# A minibinder against a putative restriction endonuclease domain protein

The target was a putative restriction endonuclease domain-containing protein from Cytophagales, and the sequence used may be a single domain of it.

Target sequence: MDTVELRYKPLRLDDEFYEFCRENDQLKIERDSEGTLYIISNSGGTTGILNSIINYWLMHWHLARNLGHVFDSSTAFRLPNTSVRSPDASWVSNEKWEYLTDAEQTKFPPVCPDFVIELLSANDDLHTIQKKIQSEWIENGCSLAWLIDPFTETAYVYRPNADVEAVSGFSQLLSGGNVLEGFEFDLSKLKI

The site combined an extended stretch of the target from V4 to Y8, a strand carrying I39, and a helical region where L11 and F20 lay among the acidic E16, E19 and E23.

Starting binder, 63 residues: QLPQYETARELRIAKQALENLFAFQRKKLAEGGDAARIRANLDEAQEMYDSVLRQMRELARRQ

Here is the predicted structure of the unmutated complex.
Amino acid sequence: MDTVELRYKPLRLDDEFYEFCRENDQLKIERDSEGTLYIISNSGGTTGILNSIINYWLMHWHLARNLGHVFDSSTAFRLPNTSVRSPDASWVSNEKWEYLTDAEQTKFPPVCPDFVIELLSANDDLHTIQKKIQSEWIENGCSLAWLIDPFTETAYVYRPNADVEAVSGFSQLLSGGNVLEGFEFDLSKLKI
Amino acid sequence: QLPQYETARELRIAKQALENLFAFQRKKLAEGGDAARIRANLDEAQEMYDSVLRQMRELARRQ
Repeated sequence: MDTVELRYKPLRLDDEFYEFCRENDQLKIERDSEGTLYIISNSGGTTGILNSIINYWLMHWHLARNLGHVFDSSTAFRLPNTSVRSPDASWVSNEKWEYLTDAEQTKFPPVCPDFVIELLSANDDLHTIQKKIQSEWIENGCSLAWLIDPFTETAYVYRPNADVEAVSGFSQLLSGGNVLEGFEFDLSKLKI
Repeated sequence: QLPQYETARELRIAKQALENLFAFQRKKLAEGGDAARIRANLDEAQEMYDSVLRQMRELARRQ
């Protein structure tokens, strides 16, 4: 599976990259800070079930608070390091979101989410994905990130300036801490 | 080093993406974009496309 790398750098200009993605909307494309393109295949059915559960419980928490916006895997964000990345689930505070113009909100929003969740897929190398979370999310302004590994039933919690916390077993709860106050995700919901 | 793909599916995806990039750049040229920059962009895509075609032939020989 099923990320195809193209080291084709000429779509570094944001408007051209967005236009290319719009014209090719059957493709899910990310761009790294060096301009390399990554073409990402559709998720398998099991991954789709897990992503749906994750997004539902994040949205359920959000609707009781109305302090930001929840995004699913169809949204990509333009990050401060110029990369364009699409997390499996994310939350952007009203503070960050309302700073954007209407035009910015309707394209790839030029903002790093306050919170992201990445779901590990079968073809991912754990170490590579952990480094991506640090360099693409945490270092660009994300305050809390979760990496969920359904294959080993392990979750990893990332915060700025802190060691990664490993949470072993899907009988555990993950906390949104100060970033998503009152959010607790019951990992046993992913035991399908 | 140019990407080396492992499967026929990956190669077909890369090939199609590069064909879409050709169409996009040719459209920008026709719209009056910076011709020198766009021609360089097309040349870069062509190098990658030729590499993808070589890899497809090599994979076919191994099967």

All structures and outcomes here came from computation, and no affinity was measured. Every change was made in the binder, and each design was built on and compared with the reference, the best design up to that point.

## 1. F24->L/N41->Q

Modeling suggested that, upon F24->L/N41->Q, the binder lost much of its affinity. In helix 1, F24 had rested against target L11, E16, E19, F20 and E23, whereas leucine reached only E19 and E23. In helix 2, Q41 kept asparagine's contacts with target Y8 and P10. The missing ring was the likelier cause, though neither change was isolated.

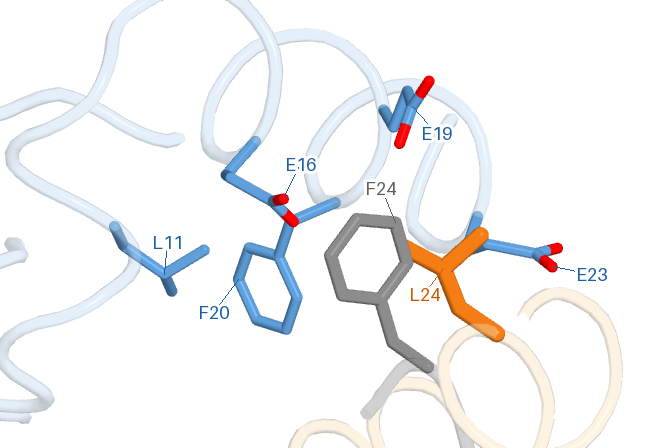
F24->L, with the old side chain in gray, the new in orange, and target L11, E16, E19, F20 and E23 in blue. Throughout, dashed lines are the polar contacts of just the one model drawn; a bond that most other predictions lack is treated as absent in the text.

## 2. F24->E

With F24->E, affinity was predicted to fall steeply. The binder could not be placed reliably on the target. Glutamate probably both removed the ring's packing and brought a negative charge toward target E16, E19 and E23.

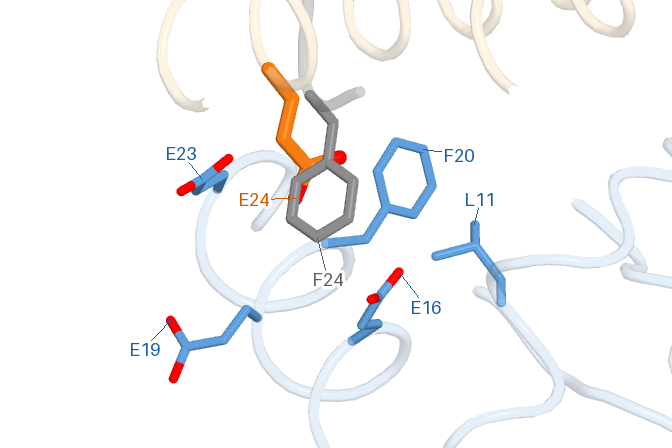
F24->E beside target L11, E16, E19, F20 and E23.

## 3. F24->N

Computed scoring placed F24->N far below the reference. Again no dependable binding arrangement emerged. Since asparagine is neutral, repulsion could not explain every loss here, and this patch of the target appeared to need a large nonpolar surface.

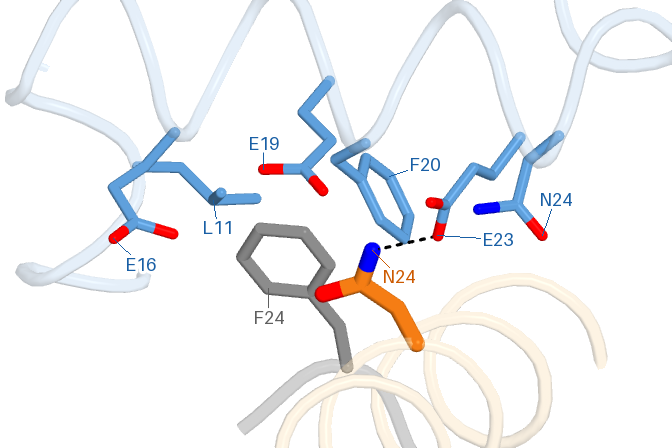
F24->N among target L11, E16, E19, F20, E23 and N24.

## 4. I13->F/M48->I

I13->F/M48->I was expected to weaken the complex greatly. In helix 1, F13 kept target V4 but exchanged I39 for S41. In helix 2, methionine had spanned target L6, R7 and Y8, while the shorter, branched isoleucine met only Y8. Either loss of packing could have contributed.

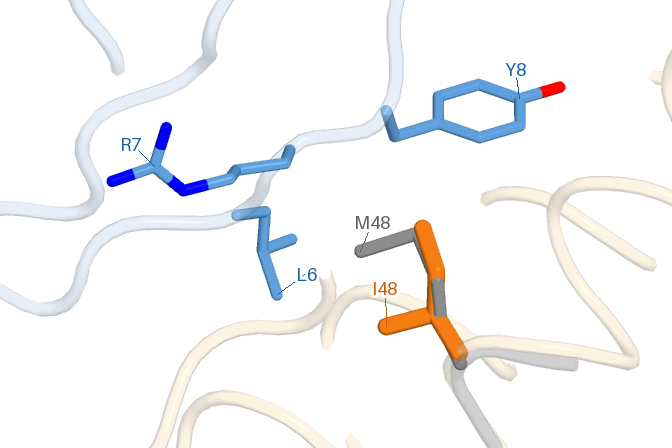
M48->I beside target L6, R7 and Y8.

## 5. Y5->L

Y5->L seemed to hurt predicted binding. The tyrosine, in the binder's N-terminal loop, had lain against target V4 and hydrogen bonded to the backbone of target E5. Leucine only grazed V4 and lost that bond, which probably loosened the loop despite a new contact between binder P3 and target E5.

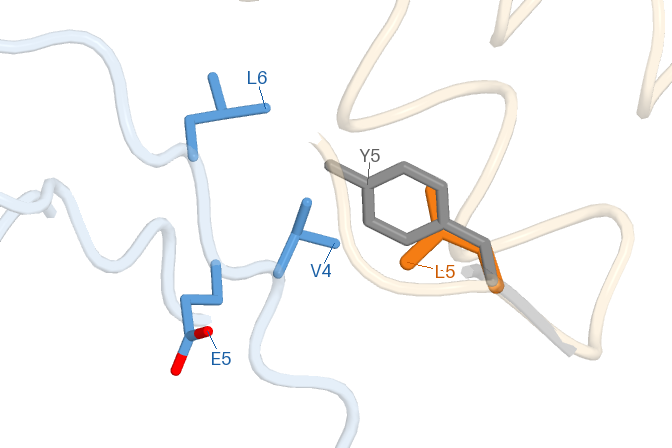
Y5->L near target V4, E5 and L6.

## 6. E10->Y/Q25->M

Modeling suggested that the binder lost affinity upon E10->Y/Q25->M, both in helix 1. Y10 stayed against target V4 and removed a charge close to the acidic target D2. However, M25 gave up glutamine's hydrogen bond to target Y8 for faint contacts, and binder Y5 lost hold of target V4 and E5. These losses may have outweighed any relief of repulsion.

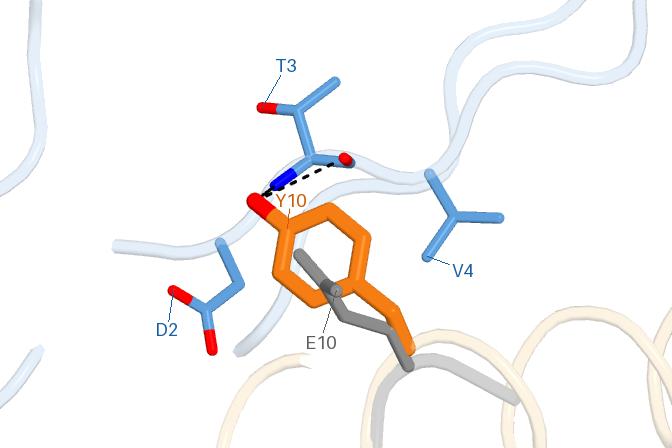
E10->Y beside target D2, T3 and V4.

## 7. Y5->R/N41->D

For a binder carrying Y5->R/N41->D, predicted affinity fell. D41 preserved the contacts with target Y8 and P10, but R5 found no stable partner. As in design 5, losing tyrosine's hold on target V4 and E5 was a plausible cause.

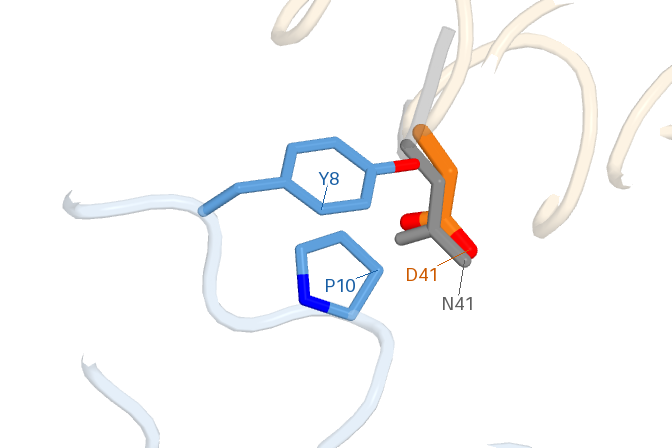
N41->D near target Y8 and P10.

## 8. I13->P/E44->K

I13->P/E44->K ranked far below the reference in the predictions, and its position on the target was uncertain. Proline lacks a backbone NH and may have distorted helix 1 where I13 had met target V4 and I39. K44 reversed a charge in helix 2 near target R7 and K9, which could also have hurt.

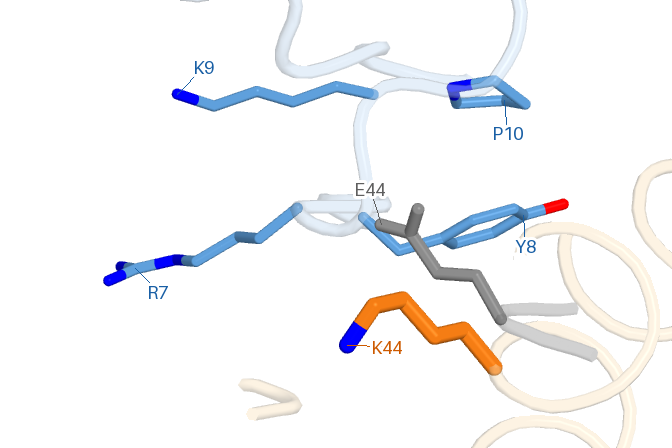
E44->K beside target R7, Y8, K9 and P10.

## 9. L21->Y

L21->Y was expected to make the complex much weaker. In helix 1, leucine had nestled among target Y8, L11 and F20, and tyrosine yielded no trustworthy placement. Its larger ring and polar hydroxyl probably fitted this hydrophobic space poorly.

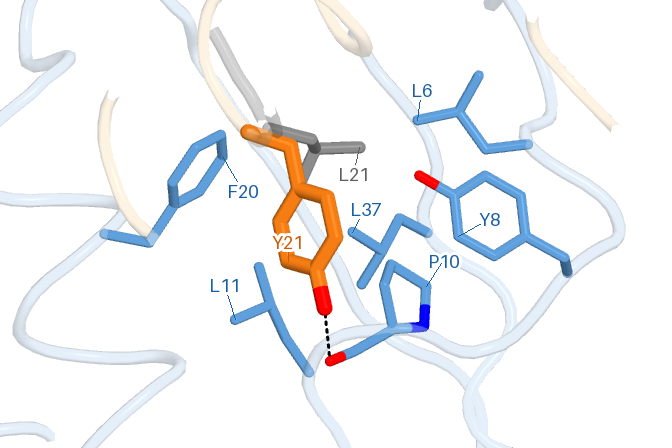
L21->Y among target residues including Y8, L11 and F20.

## 10. L18->K/A45->E

L18->K/A45->E appeared to damage modeled binding severely. In helix 1, K18 replaced leucine's packing against target L6 with a hydrogen bond to its backbone. In helix 2, E45 kept alanine's contact with target Y8 and added a hydrogen bond, but binder M48 lost target L6 and Y8. The new bonds probably could not repay the disturbed packing and the cost of partly burying charges.

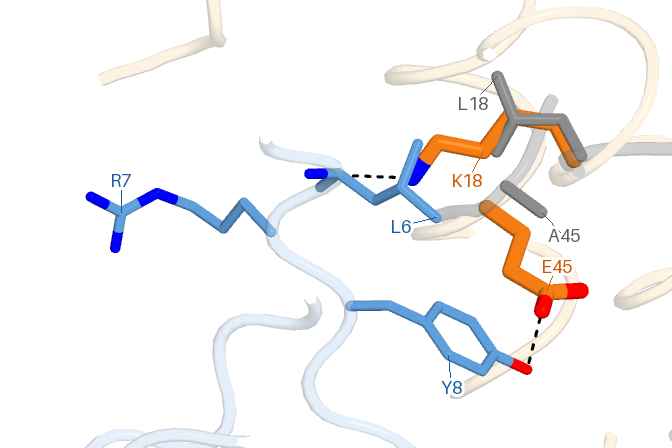
L18->K/A45->E around target L6, R7 and Y8.

## 11. I13->F

Modeling suggested a large loss of affinity upon I13->F alone. The ring still met target V4 but no longer I39, so isoleucine's compact shape seemed better at bridging them. This change could have accounted for design 4 by itself, leaving the effect of M48->I unknown.

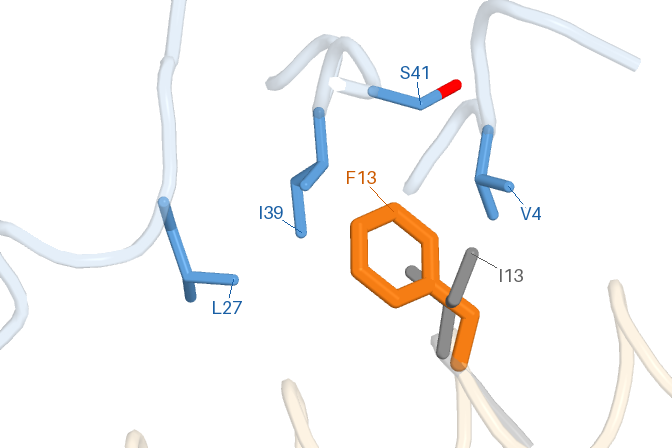
I13->F near target V4, L27, I39 and S41.

## 12. Q16->N/L21->I

With Q16->N/L21->I, predicted affinity rose, and this design replaced the starting binder as the reference. In helix 1, N16 brushed target L27, where glutamine had made no lasting contact. I21 kept target Y8 and F20 but lost L11. Unlike tyrosine, it preserved leucine's size and aliphatic character, but the contacts did not explain the gain or show which change produced it.

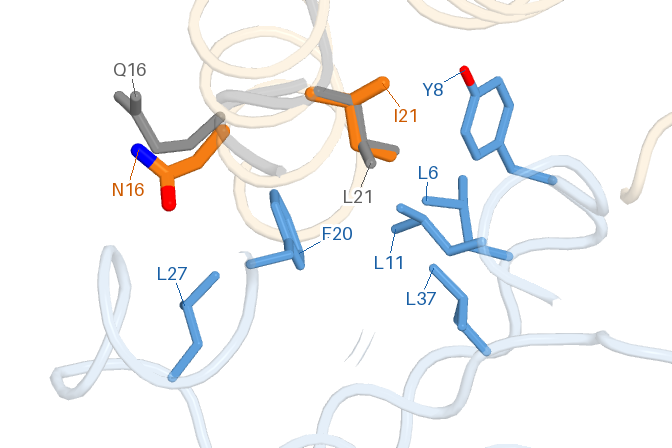
Q16->N/L21->I with target residues including Y8, L11, F20 and L27.

## 13. P3->V

Computed scoring placed P3->V above the reference, and the change was kept. Proline in the binder's loop had leaned on target R7, while valine reached both E5 and R7. Valine favors an extended backbone and may have helped the loop lie along the target strand.

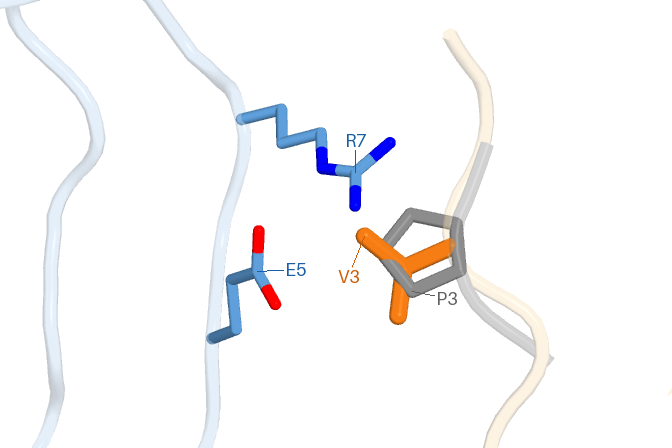
P3->V beside target E5 and R7.

## 14. F24->D/E44->I

F24->D/E44->I was expected to weaken the complex sharply, and no reliable bound structure was found. As in design 2, an acid replaced the ring facing the target's glutamates, making F24->D the likelier cause. The effect of E44->I could not be separated.

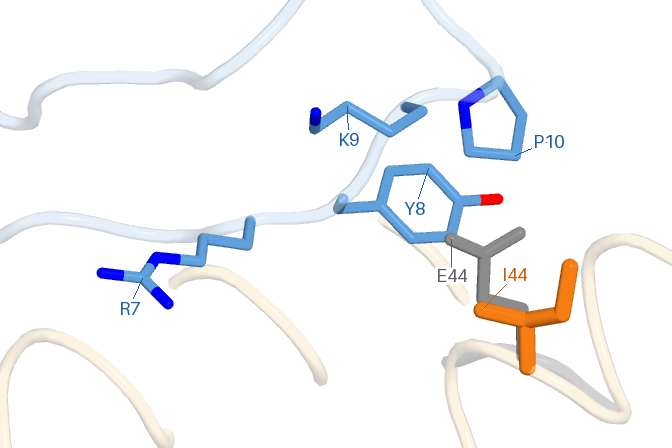
E44->I near target R7, Y8, K9 and P10, with the variant overlaid on the earlier design's pose.

## 15. Q25->E/E44->L

Q25->E/E44->L seemed to help predicted binding, and the design became the reference. L44 kept target Y8 and P10 but gave up a hydrogen bond to the backbone of target K9. E25 retained the hydrogen bond to target Y8, though it lay near the like-charged target E16.

Elsewhere, binder K28 gained a salt bridge to target E16, and binder Q1 a backbone hydrogen bond to target R7. Binder F24 lost target L11, and binder N41 its bond to target Y8. Leucine may have suited the rings of Y8 and P10 better than glutamate, but neither change could be credited alone.

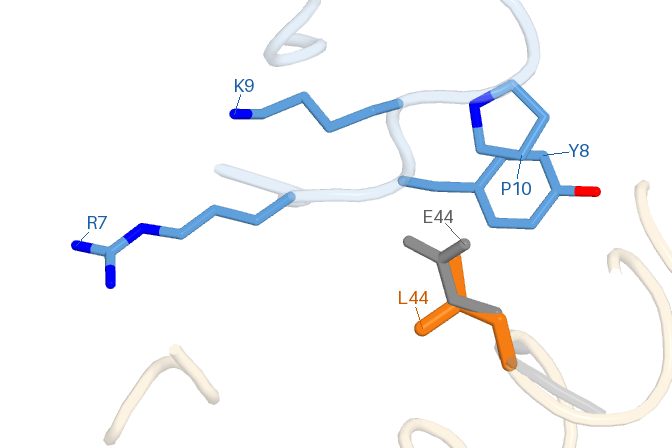
E44->L beside target R7, Y8, K9 and P10.

## 16. V3->E/A14->P

Modeling suggested that the binder lost affinity upon V3->E/A14->P. E3 added contact with target L6 and a hydrogen bond to the backbone of target R7, while P14 met target V4 more fully than alanine had. However, binder Q1, E10 and A17 lost their contacts with target R7, V4 and I39, respectively. Proline may have distorted helix 1, as suspected in design 8.

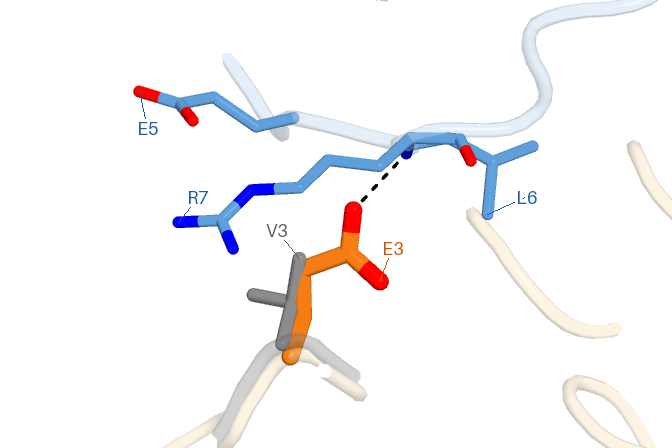
V3->E along target E5, L6 and R7.

## 17. N16->Y

With N16->Y, affinity was predicted to hold roughly steady, and the reference stayed in place. Asparagine had only skimmed target L27, whereas tyrosine lay against target Q26 and L27 and hydrogen bonded to Q26. Why the added contacts brought no clear gain was not evident.

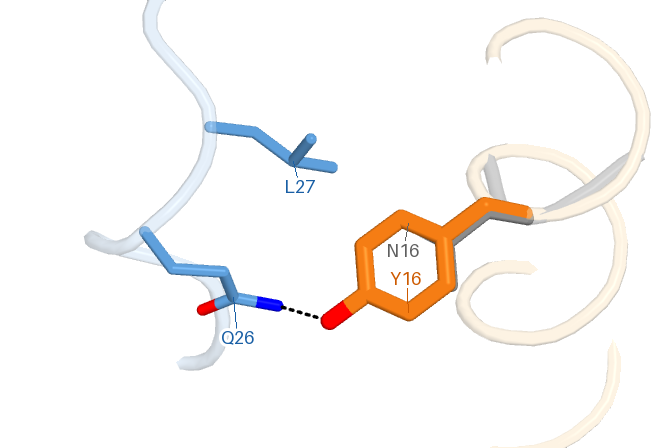
N16->Y beside target Q26 and L27.

## The best design and what the predictions favored

Design 15 was the best overall. It carried P3->V/Q16->N/L21->I/Q25->E/E44->L, had a confidently modeled interface, and ranked far above the start in the predictions.

Final sequence: QLVQYETARELRIAKNALENIFAFERKKLAEGGDAARIRANLDLAQEMYDSVLRQMRELARRQ

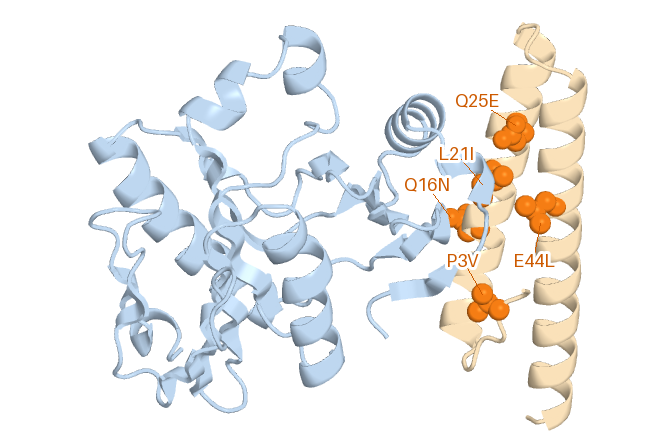
The final complex, with the target in pale blue, the binder in pale orange, and side chains that differ from the start as orange spheres.

The predictions favored a closely fitted hydrophobic face on binder helix 1: compact I13 across target V4 and I39, aliphatic I21 against target Y8 and F20, and aromatic F24 against target F20 and the surrounding glutamates. In the binder's loop, they favored valine at position 3 and tyrosine at position 5 along the target strand.

Other features of the best design were not tested singly. Nonpolar binder L18, L44, A45 and M48 covered the target around L6, Y8 and P10. Binder N20 and E25 hydrogen bonded to target N24 and Y8, and binder K27, K28 and R37 paired with the target's acidic patch.

The predictions disfavored smaller or polar residues at binder position 24, the aromatic replacements tried at 13 and 21, and loss of Y5. Designs with proline in helix 1, or with charges at both 18 and 45, also fared worse. Fit appeared to matter more than added hydrogen bonds, which did not reliably improve predicted binding.